Tuning a minibinder against the strand edge of a thioesterase

The surface this binder covers is built around an exposed beta strand, with aromatic side chains near one end, a helix alongside, and loops near the other end. It belongs to a thioesterase superfamily protein from Chlorobiales, and the binder is an 84-residue miniprotein. Every structure and binding change here comes from computation, with nothing measured in the lab.

The target sequence: MRANIEHSKQMEQKVFSHTLRVKYADTDKMQFVYYGRYFEYFEAARNEMLREIGFEYKLLETLGVMLPVVAAHADYFSPAYYDDLLLIESRIQKLENVRLSISYELFEKGARKKLVQGYTTHAFINQNGRPTRPPKELLQKLESAR

The starting binder: GEPVRLRFMATAPPDDPDLNRFFELQGLNFPPFPDKPTIVELEVTDNGKTYKKKFELPPGVTPKGIKIKVEGDKASASLEKEAQ

In the starting model, the binder's first strand pairs with the target's, making backbone hydrogen bonds from binder Arg7, Met9 and Thr11 to target Val70, Ala72, Ala74 and Tyr76. Later stretches of the binder cover target Tyr35, Phe39 and Pro68 and reach Arg130. Each variant makes one edit to the best design so far and is compared with it.

Is Met9Asp a help, a hindrance, or neither for binding the target? A large hindrance, by the prediction. Binder Met9 rests against target His73 while its backbone pairs with Ala72 and Ala74. With aspartate, the model cannot place the binder reliably. A short, charged side chain that favors strands poorly may upset the pairing.

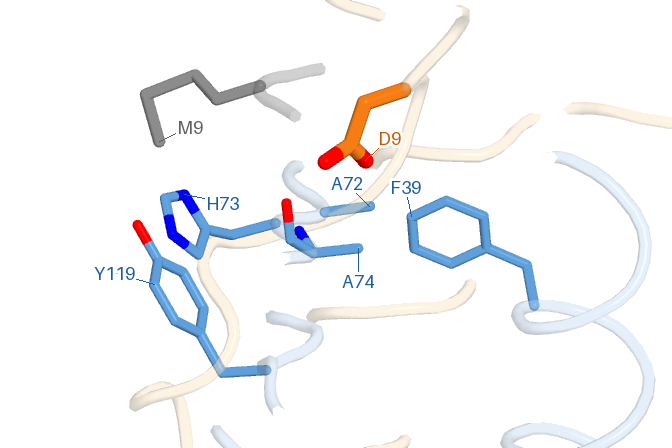
Met9Asp laid onto the earlier pose, with the old side chain gray, the new one orange, and target residues including Ala72, His73 and Ala74 blue. Throughout, dashed lines are the polar contacts of just the one model drawn; the text follows the consensus of the predictions, so the two can differ.

Would the Pro31Val variant be a stronger or a weaker candidate? Weaker, the model suggests. Pro31, in a binder loop, lies against target Pro68, and the valine variant finds no dependable position on the target. Valine is also nonpolar, so the missing ingredient may be the ring that constrains the loop.

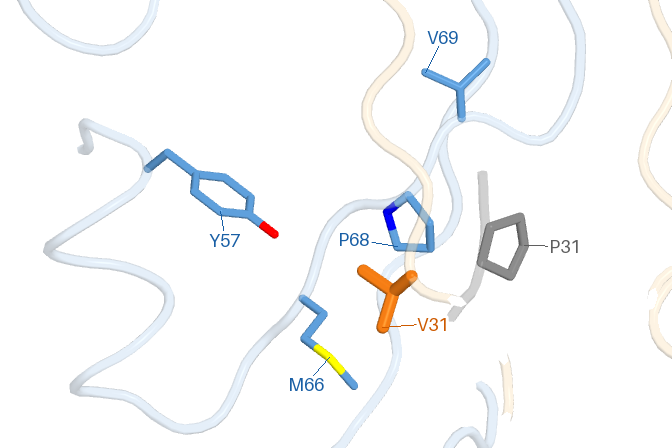
Pro31Val beside target Met66, Pro68 and Val69.

Does Ala12Phe strengthen the binder's hold? Yes, predicted binding rises greatly, and the edit is carried forward. In the loop just past the binder's first strand, alanine only grazes target Tyr76, whereas phenylalanine settles against target Tyr35. The larger side chain probably covers an aromatic patch that alanine leaves open. Elsewhere, binder Phe23 takes over from Leu28 against target Phe39, and binder Asn29 loses its hydrogen bond to target Glu43.

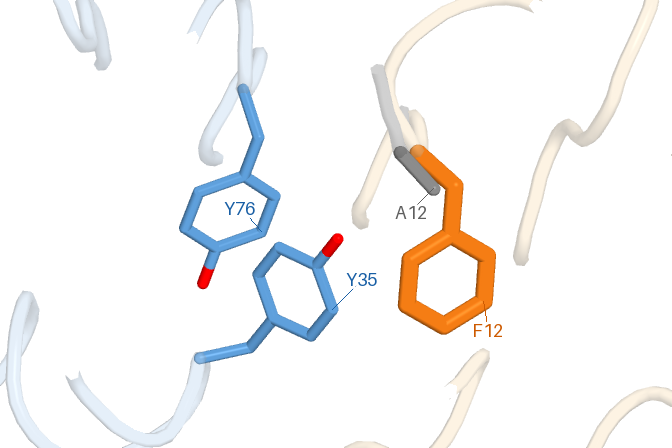
Ala12Phe with target Tyr35 and Tyr76.

Would Met9Gly tighten or loosen the grip? Tighten it, in the model, so this becomes the best design so far. Glycine keeps the strand pairing and trades methionine's packing against target His73 for a backbone hydrogen bond to it. Its binder neighbors gain too: Phe8 meets target Ala71, Ala10 meets target Tyr76, and Thr11 hydrogen-bonds to His73. Glycine usually suits strands poorly, but here it may let the two chains sit closer.

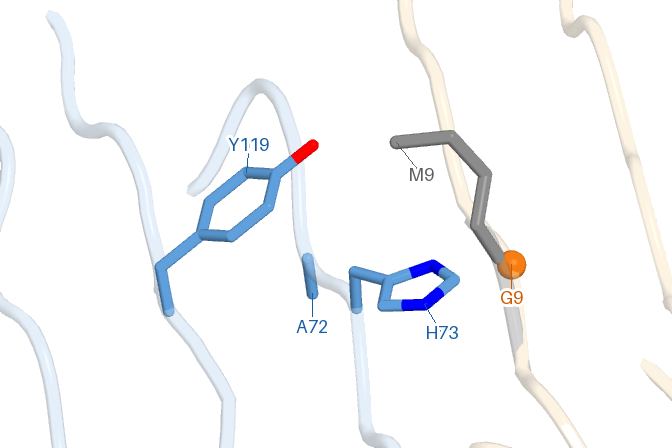
Met9Gly near target Ala72, His73 and Tyr119.

Does Gly9Lys make this a weaker binder? Yes, it is predicted to be weaker, and glycine stays. Lysine keeps the pairing but leans on target His73 as methionine does, losing the hydrogen bond to it. Binder Phe8 and Ala10 also give up packing, which fits the idea that a side chain here props the strands apart.

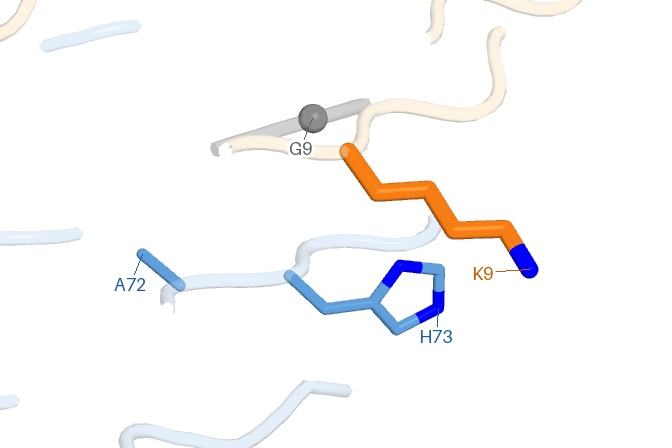
Gly9Lys with target Ala72 and His73.

Does Ala10Asn raise binding? It doesn't; it lowers predicted binding sharply. Alanine on the binder's first strand sits against target Tyr76, while asparagine only brushes Tyr35 and Tyr76. The binder shifts, with its Arg5 replacing Arg7 as the backbone partner of target Val70. A polar amide seems ill suited to this aromatic surface.

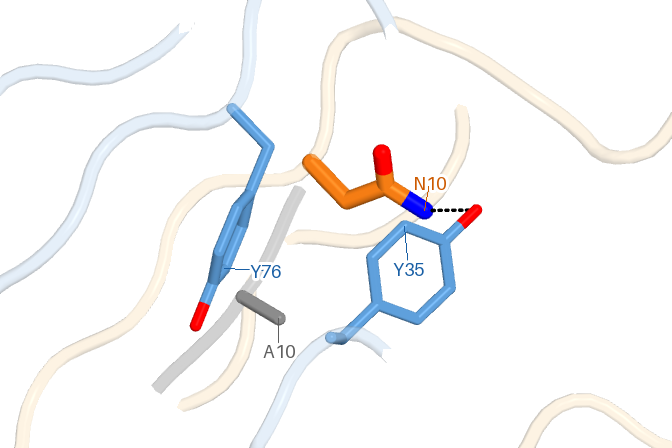
Ala10Asn near target Tyr35 and Tyr76, with the old binder laid onto the new pose.

What is the verdict on Asp35Tyr: help, hindrance, or neither? A major hindrance to modelled binding. Asp35, in a binder loop, forms a salt bridge with target Arg130. Tyrosine has no negative charge to offer, and the variant yields no trustworthy pose, suggesting that the bridge helps anchor this end of the interface.

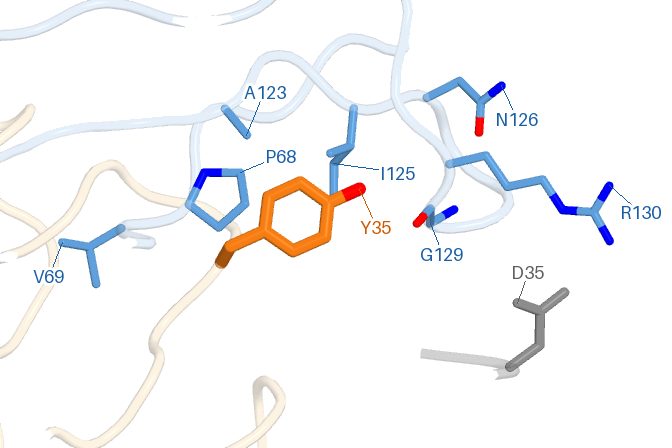
Asp35Tyr laid onto the earlier pose, near target Ile125, Gly129 and Arg130.

Would Ala10Ile make a stronger or a weaker candidate? Stronger, it seems from the prediction, and the edit joins Phe12 and Gly9 in the best design so far. Isoleucine keeps alanine's contact with target Tyr76 and also reaches Phe39 on the target's helix. Its branched, nonpolar side chain favors strands and plausibly fills the space between those rings.

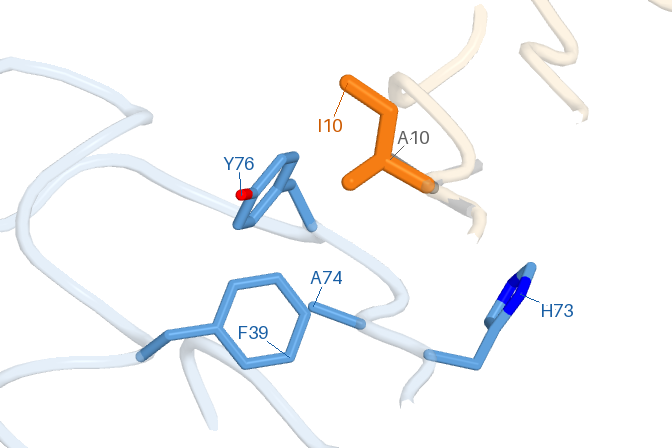
Ala10Ile among target Phe39, His73, Ala74 and Tyr76.

Does Thr11Lys strengthen the hold on the target? No, computed binding stays roughly where it was, and threonine is retained. Lysine drops threonine's hydrogen bonds to target His73 and Asp75 but keeps the backbone pairing and still lies against Asp75. Either those bonds contribute little, or a positive charge near the aspartate makes up for them.

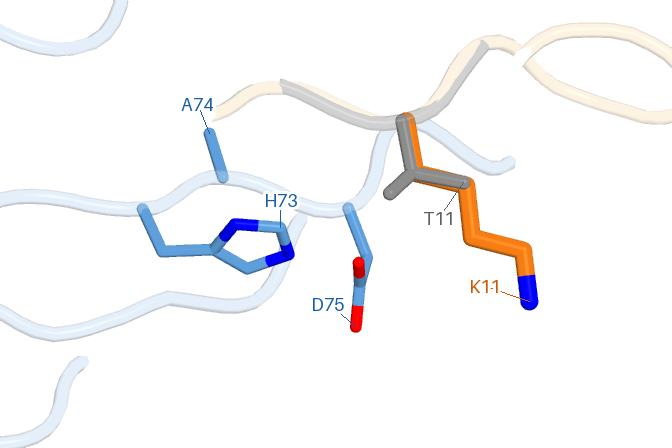
Thr11Lys opposite target His73, Ala74 and Asp75.

Would Pro13Leu tighten the grip or loosen it? Loosen it, the model predicts. This binder loop proline touches target Tyr76 and Phe77. Leucine keeps Phe77 but exchanges the Tyr76 packing for a backbone hydrogen bond, while binder Asp16 stops packing against target Tyr35. Proline's shape and stiffness appear to be worth more than the added bond.

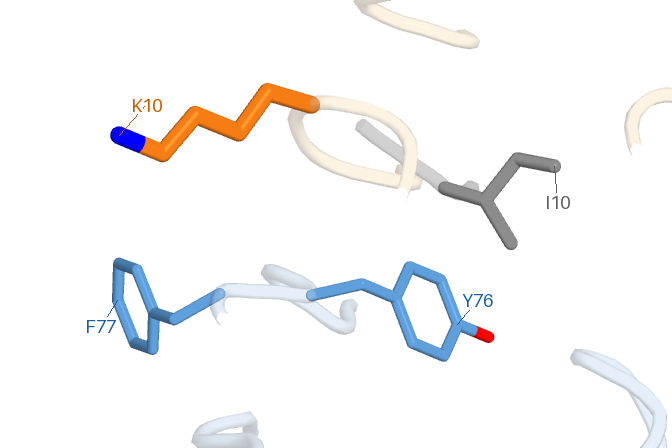
Pro13Leu with target Tyr35, Tyr76 and Phe77.

Is the binder any weaker with Ile10Lys? Yes, far weaker in the prediction. Isoleucine's packing against target Phe39 and Tyr76 gives way to glancing contact with Asp75, Tyr76 and Phe77. The strand slips much as it does with asparagine, leaving binder Arg5 paired with target Val70 and Ala72. Burying a polar group here probably costs too much.

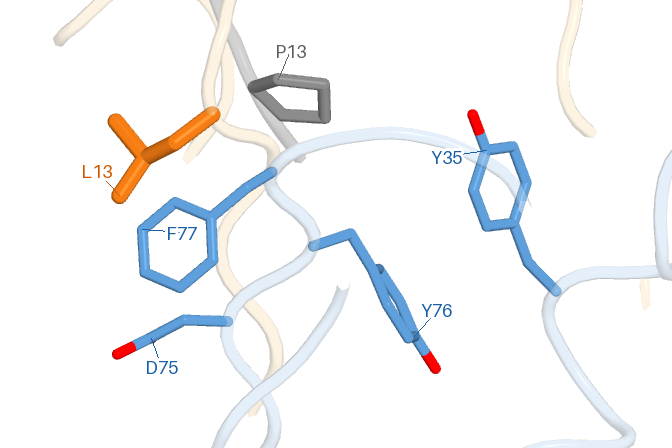
Ile10Lys near target Tyr76 and Phe77, with the old binder laid onto the new pose.

Does Asp35Glu raise binding? It doesn't; computed binding falls steeply. Glutamate carries the same charge, yet the salt bridge to target Arg130 disappears and no stable contact replaces it at this position. Taken with the tyrosine result, this suggests that the site needs aspartate's length as well as its charge.

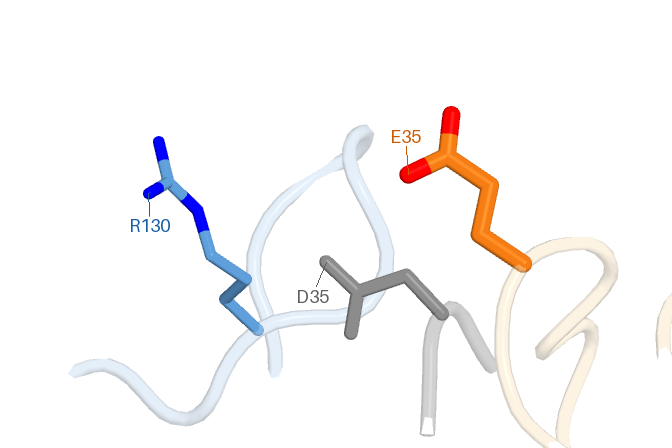
Asp35Glu with target Arg130.

Is Arg7Leu a help, a hindrance, or neither? A hindrance, as modelled. Both residues make the same backbone hydrogen bonds to target Val70 and Ala72, and binder Pro13 even gains contact with target Tyr35. The contacts do not explain the decline.

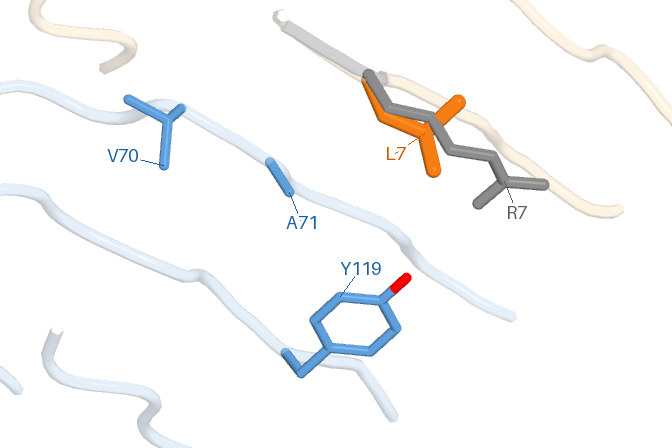
Arg7Leu near target Val70, Ala71 and Tyr119.

Would the Pro31Met variant be stronger or weaker? Weaker, going by the prediction. Methionine only skims target Pro68, where proline fits against it. Binder Phe8 also leaves target Val69, Val70 and Ala71 for Phe39. As with valine, being nonpolar seems insufficient to replace the proline ring.

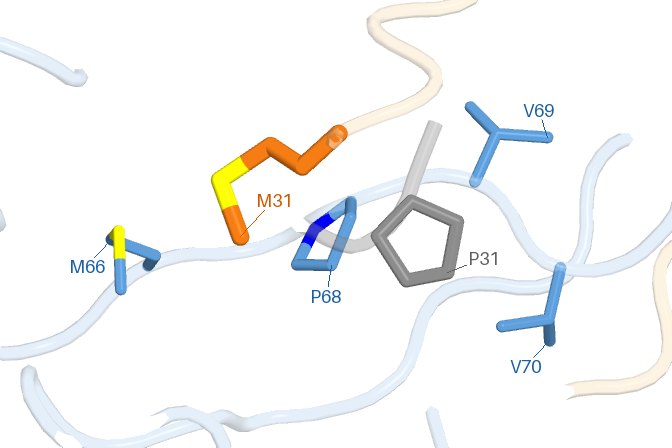
Pro31Met beside target Met66, Pro68, Val69 and Val70.

Does Arg7Glu give the binder a firmer hold? No, predicted binding is about unchanged, so arginine stays. The backbone bonds to target Val70 and Ala72 survive the charge reversal. Since leucine fares worse, this strand position may prefer a polar side chain, whichever charge it carries.

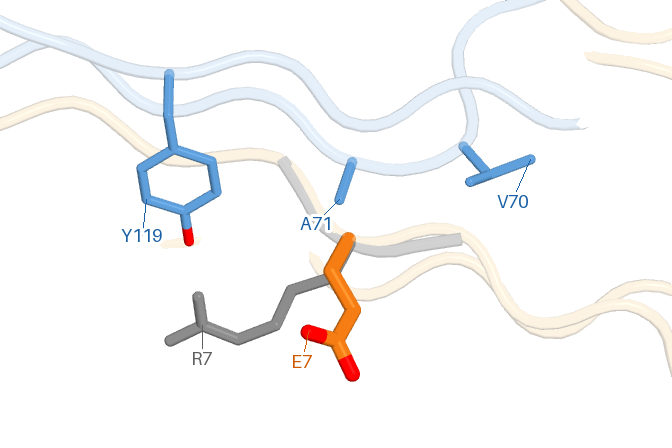
Arg7Glu near target Val70, Ala71 and Tyr119.

Would Phe30Tyr tighten or loosen the grip? Likely neither, the model says, and the edit is not kept. In this binder loop, phenylalanine makes only faint contact with target Pro68 and Val69. Tyrosine presses against both and hydrogen-bonds to the Val69 backbone. However, binder Phe8 loses its packing on target Val69, Val70 and Ala71, which may cancel the gain.

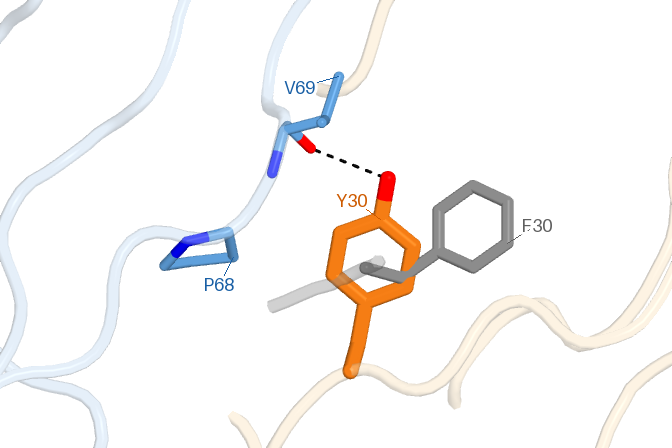
Phe30Tyr with target Pro68 and Val69.

Does the Phe12Ile change make a weaker binder? Not weaker, just equivalent in the prediction, and phenylalanine remains. In the best design so far, binder Phe12 touches target Tyr35 and Tyr76, while isoleucine keeps only Tyr35. The advantage over alanine therefore seems to come from nonpolar bulk against Tyr35, with no need for a ring.

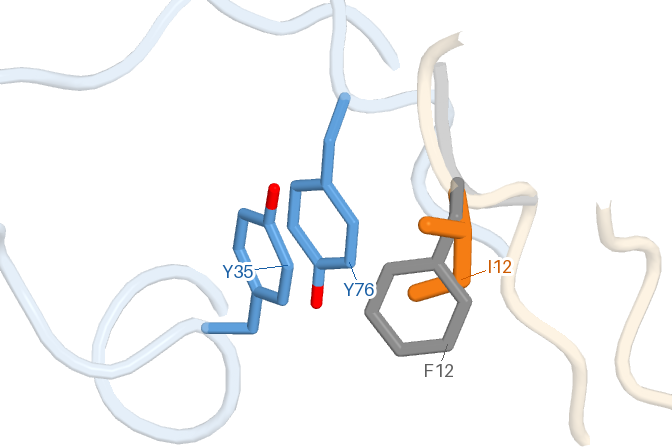
Phe12Ile with target Tyr35 and Tyr76.

Does Thr11Tyr raise binding? It doesn't; expected binding drops. Like lysine, tyrosine keeps the pairing and the packing on target Asp75 while losing the hydrogen bonds to His73 and Asp75, so that loss alone is an unlikely explanation. Here binder Ile10 also parts from target Phe39, and binder Pro13 from target Tyr76. The bulky ring may unseat its neighbors.

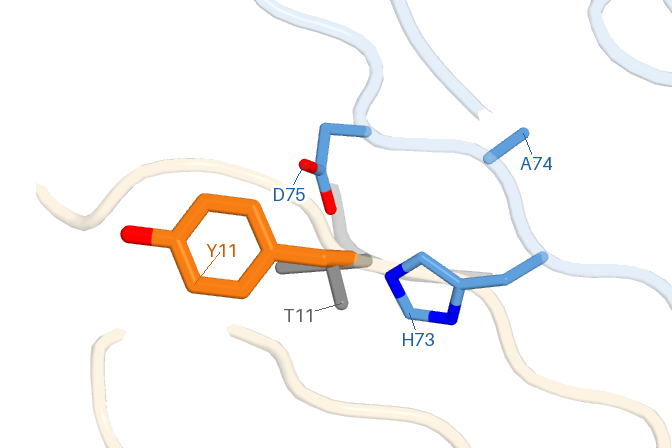
Thr11Tyr opposite target His73, Ala74 and Asp75.

Would Leu6Phe count as a help, a hindrance, or neither? A severe hindrance to predicted binding. Leucine on the binder's first strand touches target Val70, whereas phenylalanine spreads across Val69, Val70, Ala71 and Ala72. Binder Phe8 loses most of that same surface and meets target Phe39 instead. The new ring probably displaces a well-placed neighbor, so broader contact at one position can mean a poorer interface.

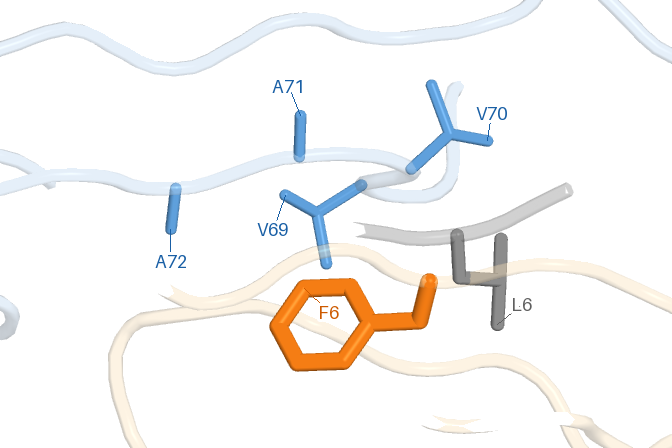
Leu6Phe along target Val69, Val70, Ala71 and Ala72.

The best design overall carries Met9Gly, Ala10Ile and Ala12Phe. Its interface is modelled with confidence, and it is predicted to bind far better than the starting design.

Its sequence: GEPVRLRFGITFPPDDPDLNRFFELQGLNFPPFPDKPTIVELEVTDNGKTYKKKFELPPGVTPKGIKIKVEGDKASASLEKEAQ

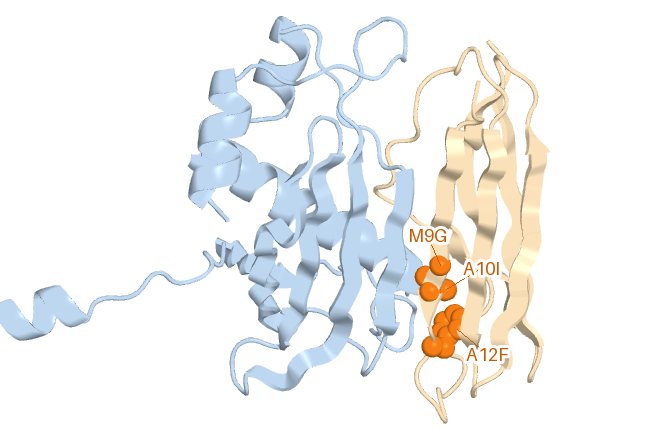
The whole final complex, with the target pale blue, the binder pale orange, and the side chains that differ from the start as orange spheres.

For this target, the predictions favor a binder strand that pairs closely with target Val70 through Tyr76, using the backbone of binder positions 7, 9 and 11. Glycine does best of the residues tried at 9. Position 7 accepts arginine or glutamate better than leucine, and position 11 accepts threonine or lysine better than tyrosine. The target's Tyr35, Phe39 and Tyr76 reward nonpolar bulk, supplied by isoleucine at binder position 10 and phenylalanine or isoleucine at 12.

Around that core, the predictions favor keeping binder Leu6 beside Phe8, the prolines at 13 and 31, and Asp35 facing target Arg130. The edits most worth avoiding are aspartate at binder position 9, polar or charged side chains at 10, phenylalanine at 6, and replacement of Asp35, even by something as similar as glutamate.